# Substitutions in a minibinder for a STAS domain-containing protein

The target is a STAS domain-containing protein from Oxalobacteraceae.

Target sequence: MCDTKQGVRLHLTLAQGDLILEGLAELPFKQVFELIGKLHHQAVEADGGQVAFVLSHAQLRLVLAALGELPFNRVQRLLHTLHGQIEAWRKLADAGETSLSEN

Starting minibinder: SREEREVLRAMEALHDEYSEIKREELRRVRERARERRRQAGPEGAERIKREARARIVKILLALNIEFGREYSVLQRQLAAVRAAQ

Co-folded model of the target and the binder:
Amino acid sequence: MCDTKQGVRLHLTLAQGDLILEGLAELPFKQVFELIGKLHHQAVEADGGQVAFVLSHAQLRLVLAALGELPFNRVQRLLHTLHGQIEAWRKLADAGETSLSEN
Amino acid sequence: SREEREVLRAMEALHDEYSEIKREELRRVRERARERRRQAGPEGAERIKREARARIVKILLALNIEFGREYSVLQRQLAAVRAAQ
């Protein structure tokens, strides 16, 4: 598999992806329409119960901003899940395994 | 330039059309879901909410495809106009 600089890989359910899409739709269309299309494409290619969403750091920031547009009680569990996966990804990067994939 | 302003106006008009259509379609879905929940009572309420959310997602994706394609055309036109100046 490739050690890419494409960003963070998230494993979420289709329902979690749908929640992200609802949040993105609250942000200016011009800022999010490409990301909405990317997430949809990745969700359509899903095989099984979870989807692997691959996001750049900028796209991840957009996702987090989007979730901030929704009521906290709807997004609380998803934010917890994202935080855990982002921290796990950071630990792998700090351990140097991603340094072999620079550029 | 006048060409650049024309493209920027077209982009703003497209955004306004998108926003208006999105607002109305989501309103209709939510209004119908609210009516259905009143008739179904507490046991059916969660199913109706899930169905409404699924329909909202489908609407958002359909609008994104349609308006994203048109917006991308305008973005290319804007870049071409700016490169010609």
């Amino acid at each position: 598999m490739c050690d890419t600089k494409q960003g963070v890989r998230l494993h979420l359910t289709l329902a979690q992806g749908d929640l992200i899409l609802e949040g993105l739709a609250e942000l200016p269309f011009k800022q999010v329409f490409e990301l909405i299309g990317k997430l949809h494409h990745q969700a359509v290619e899903a095989d099984g119960g979870q989807v692997a969403f691959v996001l750049s750091h900028a796209q991840l920031r957009l996702v987090l901003a989007a979730l901030g547009e929704l009521p906290f009680n709807r997004v609380q569990r998803l934010l917890h899940t994202l935080h855990g996966q982002i921290e796990a990804w950071r630990k792998l990067a700090d351990a140097g395994e991603t340094s072999l994939s620079e550029n | 330039s006048r060409e650049e302003r024309e493209v920027l106006r077209a982009m703003e008009a497209l955004h306004d059309e998108y926003s208006e259509i999105k607002r109305e379609e989501l309103r209709r879905v939510r209004e119908r879901a609210r009516e259905r929940r009143r008739q179904a009572g507490p046991e059916g309420a969660e199913r109706i909410k899930r169905e409404a959310r699924a329909r909202i997602v489908k609407i958002l994706l359909a609008l994104n495809i349609e308006f994203g394609r048109e917006y991308s055309v305008l973005q290319r036109q804007l870049a071409a106009v700016r490169a010609a100046q």

Every structure and binding outcome here comes from computation, with no experimental measurement behind it.

## Around target Phe29, Arg74 and Ala25

The first mutant, Y18F, removes the hydroxyl from a tyrosine in binder helix 1 that rests against target Phe29. Predicted affinity falls. Phe18 keeps that contact, but others shift: binder Tyr71, for example, leaves target Phe29 and Lys30. The hydroxyl's role remains unclear.

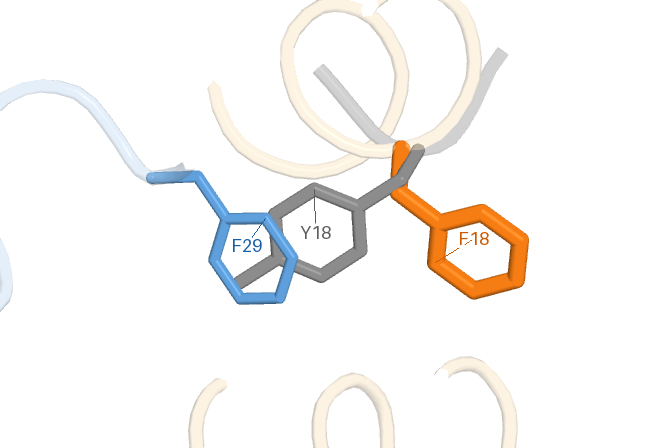
Y18F beside target Phe29, with the old binder laid onto the new pose, the old side chain gray, the new one orange and the target blue. Dashes in these pictures mark polar contacts in a single prediction; the discussion ignores those that don't recur across predictions.

R53G strips the side chain from Arg53 in binder helix 2, which sits near the similarly charged target Arg74. The predicted effect is strongly negative. No reliable binding pose emerges, perhaps because glycine destabilizes the helix more than relieving the repulsion helps.

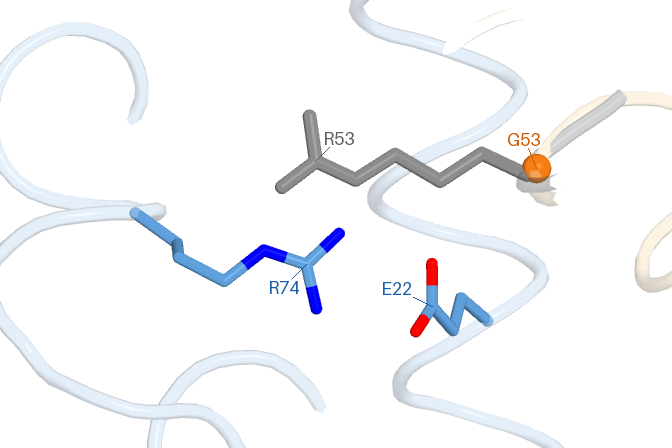
R53G near target Glu22 and Arg74.

L60F enlarges a helix 2 leucine that touches target Ala25. This mutant is a far poorer predicted binder. It cannot be placed reliably, suggesting that the ring does not fit.

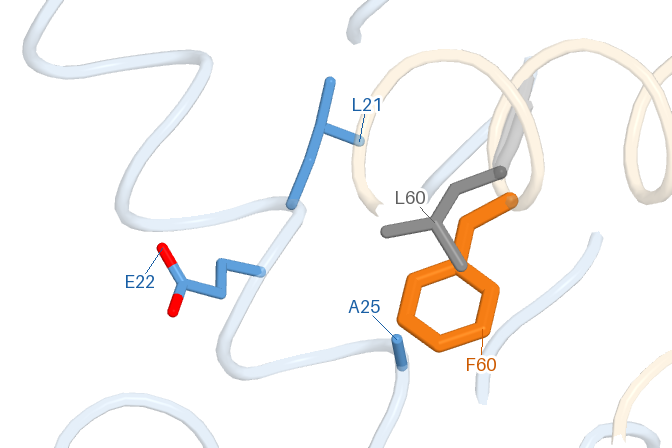
L60F with target Leu21, Glu22 and Ala25.

K22R and R53F replace a helix 1 lysine that hydrogen-bonds to the target's Ala25 backbone and the arginine near target Arg74. Predicted affinity falls sharply. The pose becomes uncertain, and this pairing cannot show which substitution is responsible.

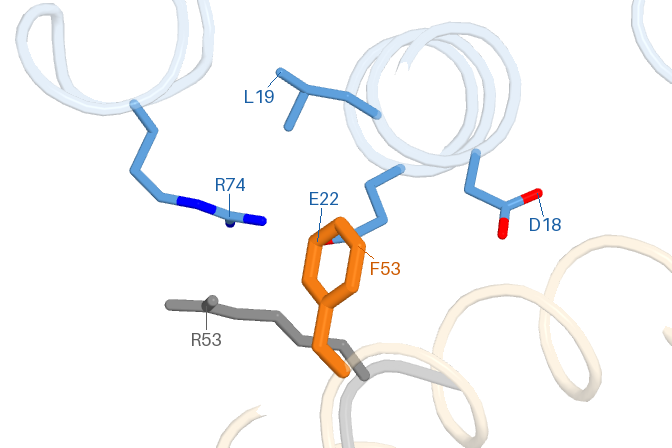
R53F, laid onto the earlier pose, with target Asp18, Leu19, Glu22 and Arg74.

L26F alters a helix 1 leucine that has no consistent target contact. Predicted affinity rises, and this becomes the parent sequence for the next mutant. Phe26 reaches target Ala25, whose small side chain probably leaves room for a ring to lie over it. Binder Arg30 also gains a salt bridge to target Glu26, while binder Arg53 and Leu60 meet target Glu22 and Leu21, respectively.

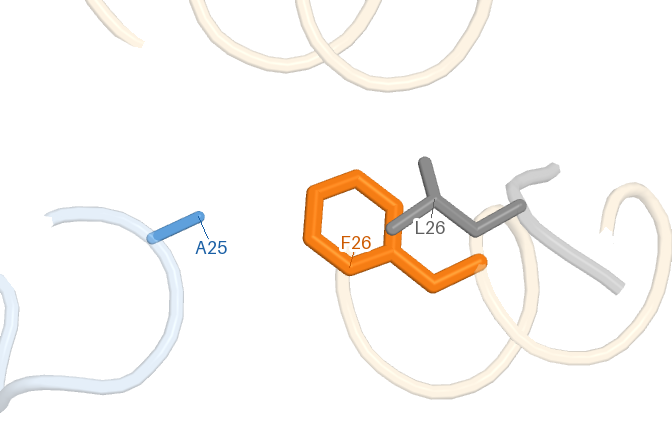
L26F beside target Ala25.

## Target Phe33 and the surrounding surface

N64I and F67V come together in helix 2. Binder Asn64 touches target Phe33 and Ile36 and hydrogen-bonds to the Phe33 backbone, while binder Phe67 meets target Phe29. The result is a much poorer predicted binder, with no dependable pose. A lost hydrogen bond, a lost ring or the low helix propensity of both replacements could be responsible.

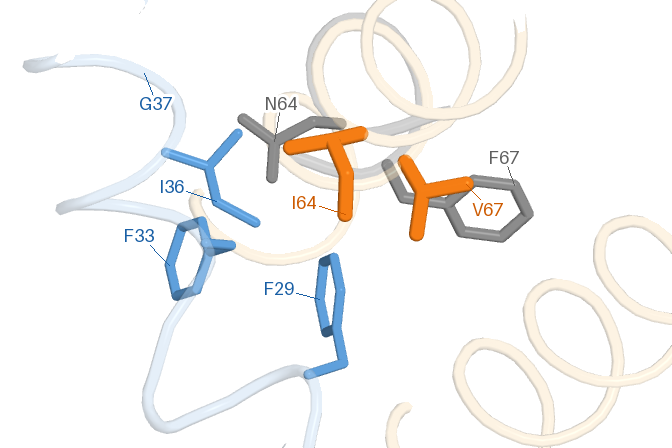
N64I and F67V with target Phe29, Phe33, Ile36 and Gly37.

H15F replaces a helix 1 histidine that touches target Phe29. The predicted effect is positive, and Phe15 joins the parent sequence. It lies against target Lys30 and Phe33, where a nonpolar ring plausibly suits the lysine's hydrocarbon stem and the aromatic neighbor. Some packing is lost elsewhere, but binder Glu12 and Arg53 gain salt bridges to target Lys30 and Glu22, respectively.

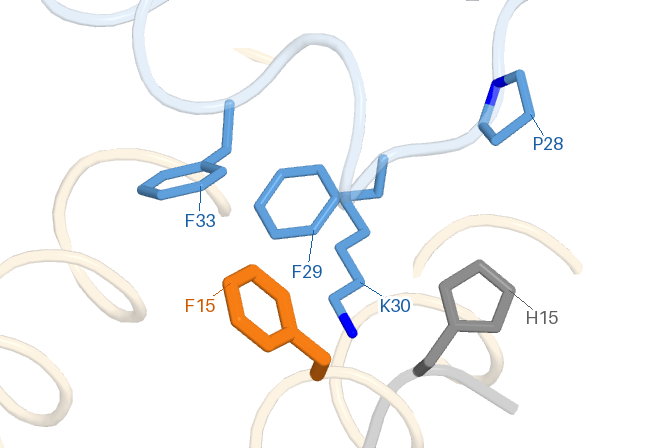
H15F with target Pro28, Phe29, Lys30 and Phe33.

S19A changes a helix 1 serine that grazes target Phe29. It comes with N64F, at the asparagine now hydrogen-bonded to the target backbone at Phe33 and Gly37. Predicted affinity falls steeply. Ala19 makes no lasting contact, Phe64 touches target Ile36 and Gly37 without those bonds, and binder Ile65 leaves target His40. The ring may be too bulky, though its effect is not isolated.

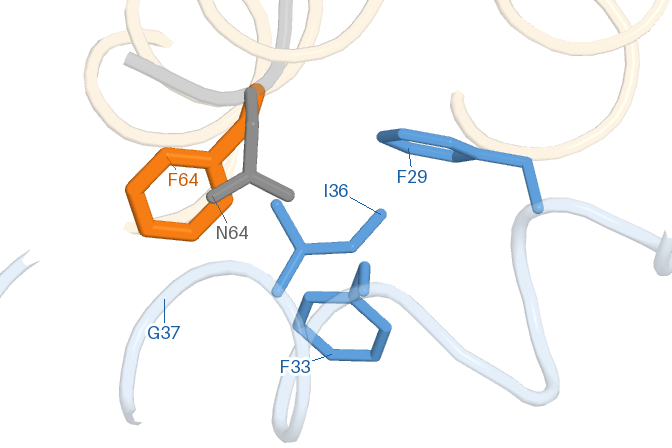
N64F with target Phe29, Phe33, Ile36 and Gly37.

F26I exchanges the ring covering target Ala25 for a branched side chain. The predicted effect is large and negative. Ile26 only brushes Ala25, so it seems to lack phenylalanine's reach, like the original leucine.

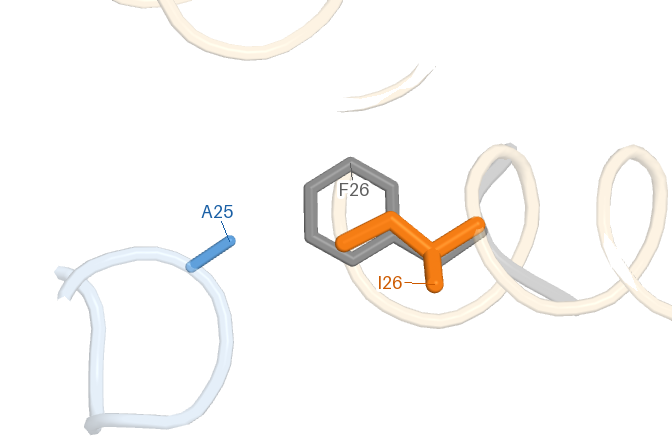
F26I beside target Ala25.

F15K and L60P replace the ring against target Lys30 and Phe33 and the leucine against target Ala25 and Ile36. This is a far poorer predicted binder, and its placement is unresolved. Proline may disrupt helix 2, and the new lysine may repel target Lys30.

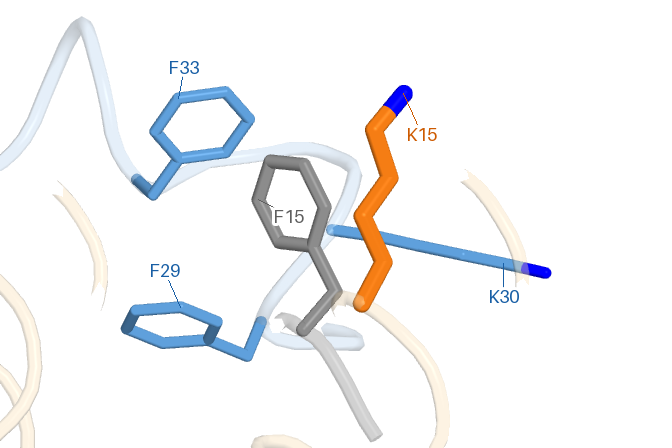
F15K with target Phe29, Lys30 and Phe33.

N64Y changes only the backbone-bonding asparagine beside target Ile36. Predicted affinity falls a long way. Tyr64 touches target Ile36 and Gly37 and hydrogen-bonds to target His41, but the backbone bonds disappear, as does binder Ile65's contact with target His40. A large ring may hold this stretch of helix away from the target.

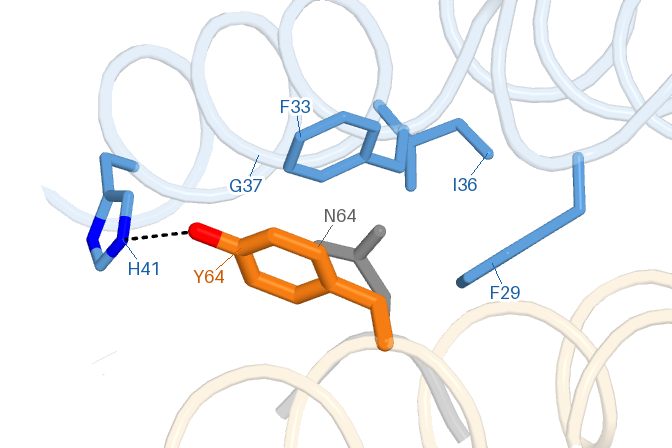
N64Y with target Phe29, Phe33, Ile36, Gly37 and His41.

R53H replaces the arginine salt-bridged to target Glu22, while L60F again enlarges the leucine at target Ala25 and Ile36. Their predicted effect is strongly negative, leaving no trustworthy pose. L60F did much the same alone, so this says little about histidine.

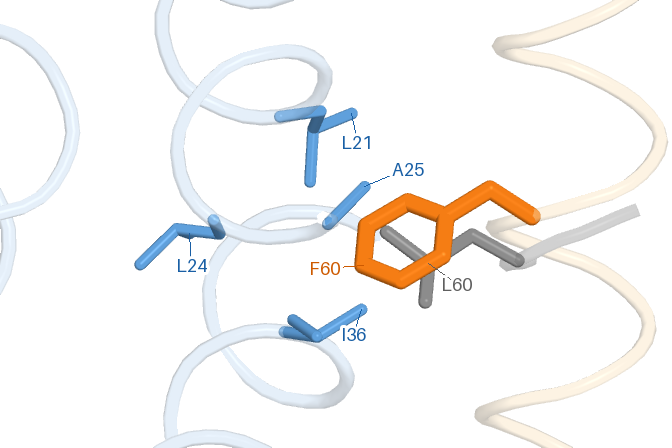
L60F with target Leu21, Leu24, Ala25 and Ile36.

F67L and G68L alter neighbors in helix 2: a ring touching target Phe29 and Phe33, and a glycine with no stable contact. The mutant is a better predicted binder, and both leucines enter the parent sequence. Leu67 retains the ring's partners, Leu68 reaches target Phe33, and binder Leu60, Leu63 and Asn64 now meet target Phe29, although Asn64 loses its bond to target Gly37. Closer nonpolar packing and a steadier helix are plausible reasons, but neither substitution can be credited alone.

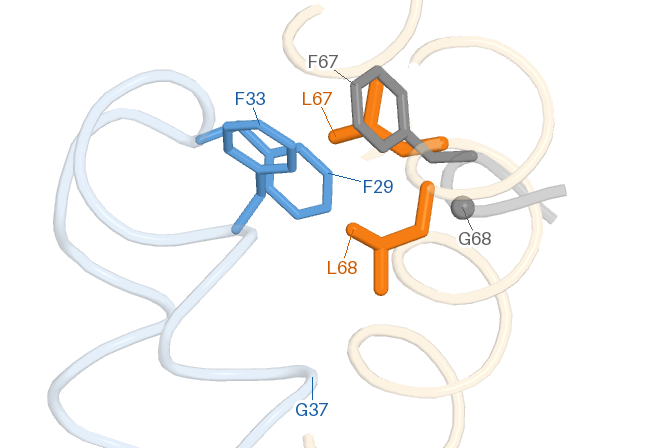
F67L and G68L with target Phe29, Phe33 and Gly37.

## Charged and aromatic contacts on both binder helices

R53E reverses the charge beside target Glu22 and Arg74, and L68H replaces the leucine on target Phe33. Predicted affinity falls. Glu53 forms a salt bridge with target Arg74 but lies near the negative Glu22. His68 touches target Phe33 and Glu34 and bonds to the Phe33 backbone, while binder Asn64 loses its packing against Phe33. The new polar contacts may not repay the repulsion and altered packing.

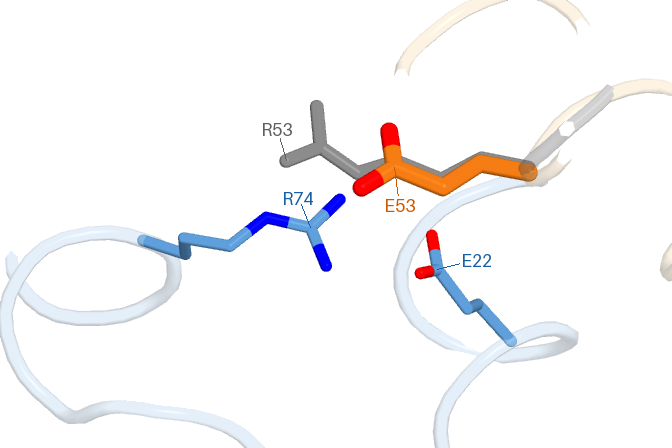
R53E with target Glu22 and Arg74.

K22R now appears alone, at the lysine that touches target Phe29 and bonds to the target backbone at Ala25 and Leu27. Predicted affinity is essentially unchanged, and the parent sequence keeps lysine. Arginine makes the same contacts, which suggests that R53F was the trouble in the earlier pair, albeit in a different parent sequence.

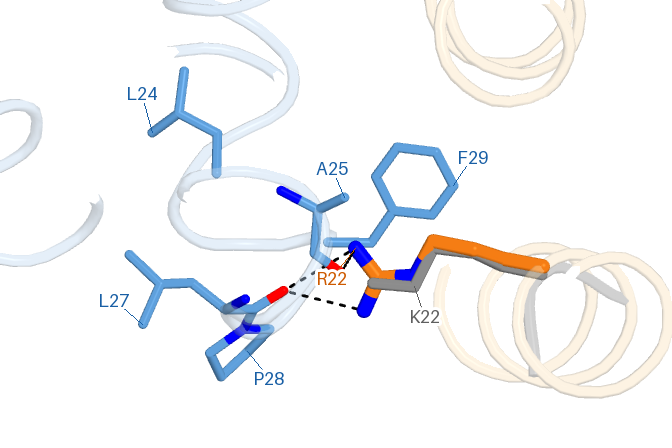
K22R with target Ala25, Leu27 and Phe29.

F15I and S19P change the ring on target Lys30 and Phe33 and the serine skimming target Phe29. A much poorer predicted binder results, with no convincing pose. Proline probably distorts helix 1, and losing the ring may add to the cost.

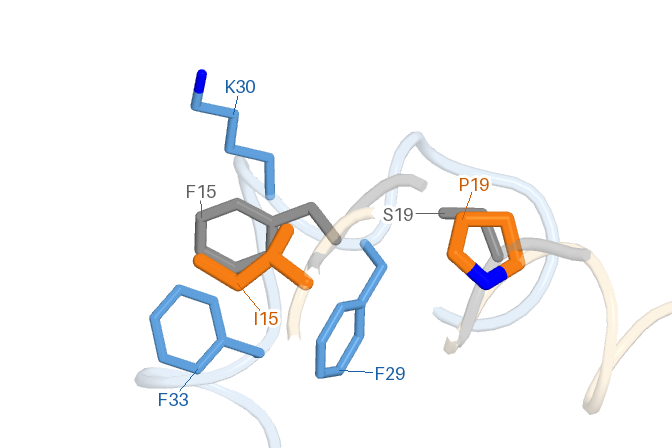
F15I and S19P with target Phe29, Lys30 and Phe33.

## The middle of binder helix 2

V57L enlarges a valine touching target Leu21 and Glu22, while L60H replaces the leucine now nestled among target Leu21, Ala25, Phe29 and Ile36. The predicted effect is severely negative. The pose is uncertain, but a polar ring at position 60 would probably suit that nonpolar site badly. V57L may also contribute.

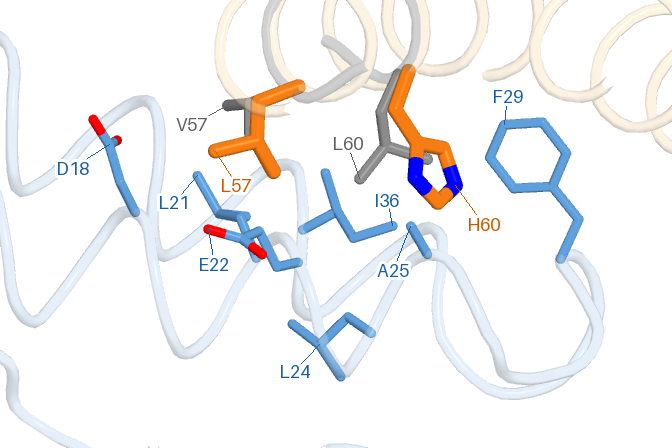
V57L and L60H, laid onto the earlier pose, with target Leu21, Glu22, Ala25, Phe29 and Ile36.

V57I adds a carbon to the same valine at target Leu21 and Glu22. Predicted affinity holds about level, so valine stays. Ile57 contacts target Asp18 instead, suggesting some freedom at this position.

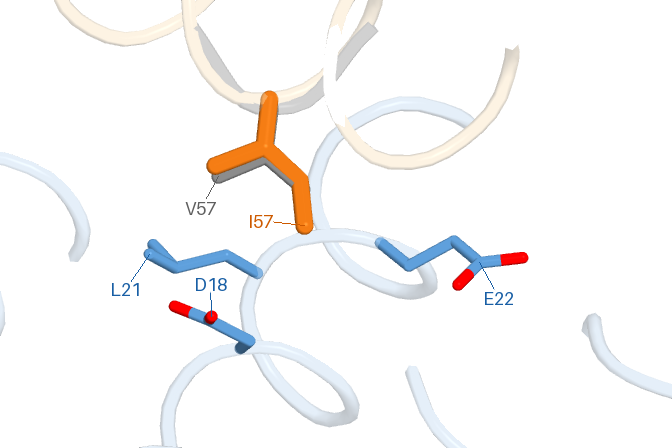
V57I with target Asp18, Leu21 and Glu22.

N64H replaces the asparagine that touches target Phe29, Phe33 and Ile36 and bonds to the Phe33 backbone. Predicted affinity falls sharply. His64 bonds to the target backbone at Phe33 and Gly37, so hydrogen bonding alone seems insufficient. Binder Ile65 loses target His40, as it does with Phe64 and Tyr64, pointing to side-chain size or shape.

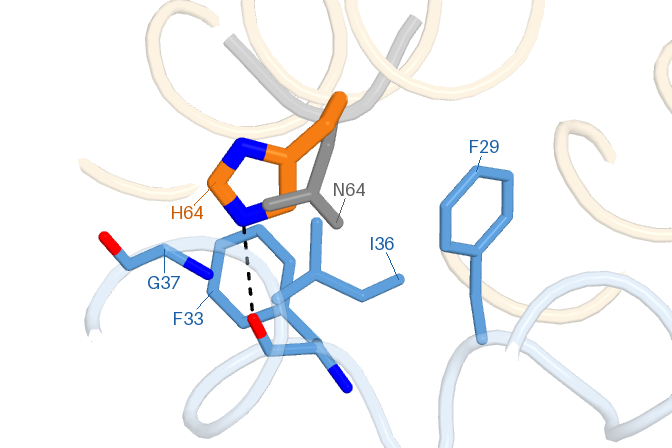
N64H with target Phe29, Phe33, Ile36 and Gly37.

## The whole interface

The best design carries H15F, L26F, F67L and G68L. It is a far better predicted binder than the start, with a confidently modelled interface.

Final sequence: SREEREVLRAMEALFDEYSEIKREEFRRVRERARERRRQAGPEGAERIKREARARIVKILLALNIELLREYSVLQRQLAAVRAAQ

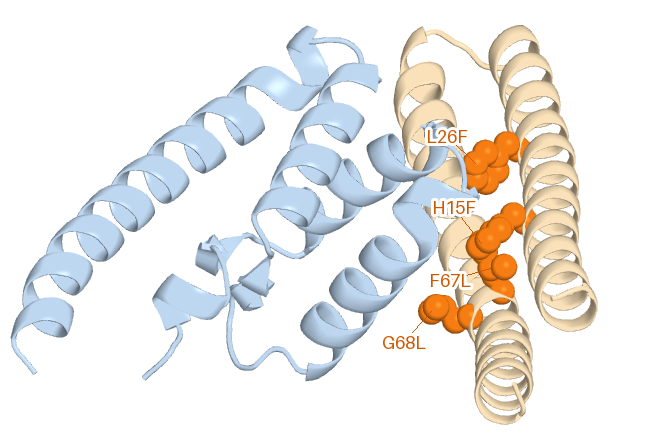
The final complex, with the target pale blue, the binder pale orange and the substituted side chains as orange spheres.

The predictions favor a binder that covers target Ala25, Phe29 and Phe33 with nonpolar side chains from both helices. On binder helix 1, that means phenylalanine at 15 and 26, tyrosine at 18, and lysine or arginine at 22 to reach the target backbone. Binder Glu12 and Arg30 add salt bridges to target Lys30 and Glu26, though neither position is varied here.

On binder helix 2, the predictions favor more compact residues: valine or isoleucine at 57, leucine at 60, asparagine at 64, and leucines together at 67 and 68. They also favor keeping Arg53 despite the nearby target Arg74. They argue against rings at 60 or 64, isoleucine at 26 and glycine at 53, and probably against proline within either helix, although it appears only in paired substitutions.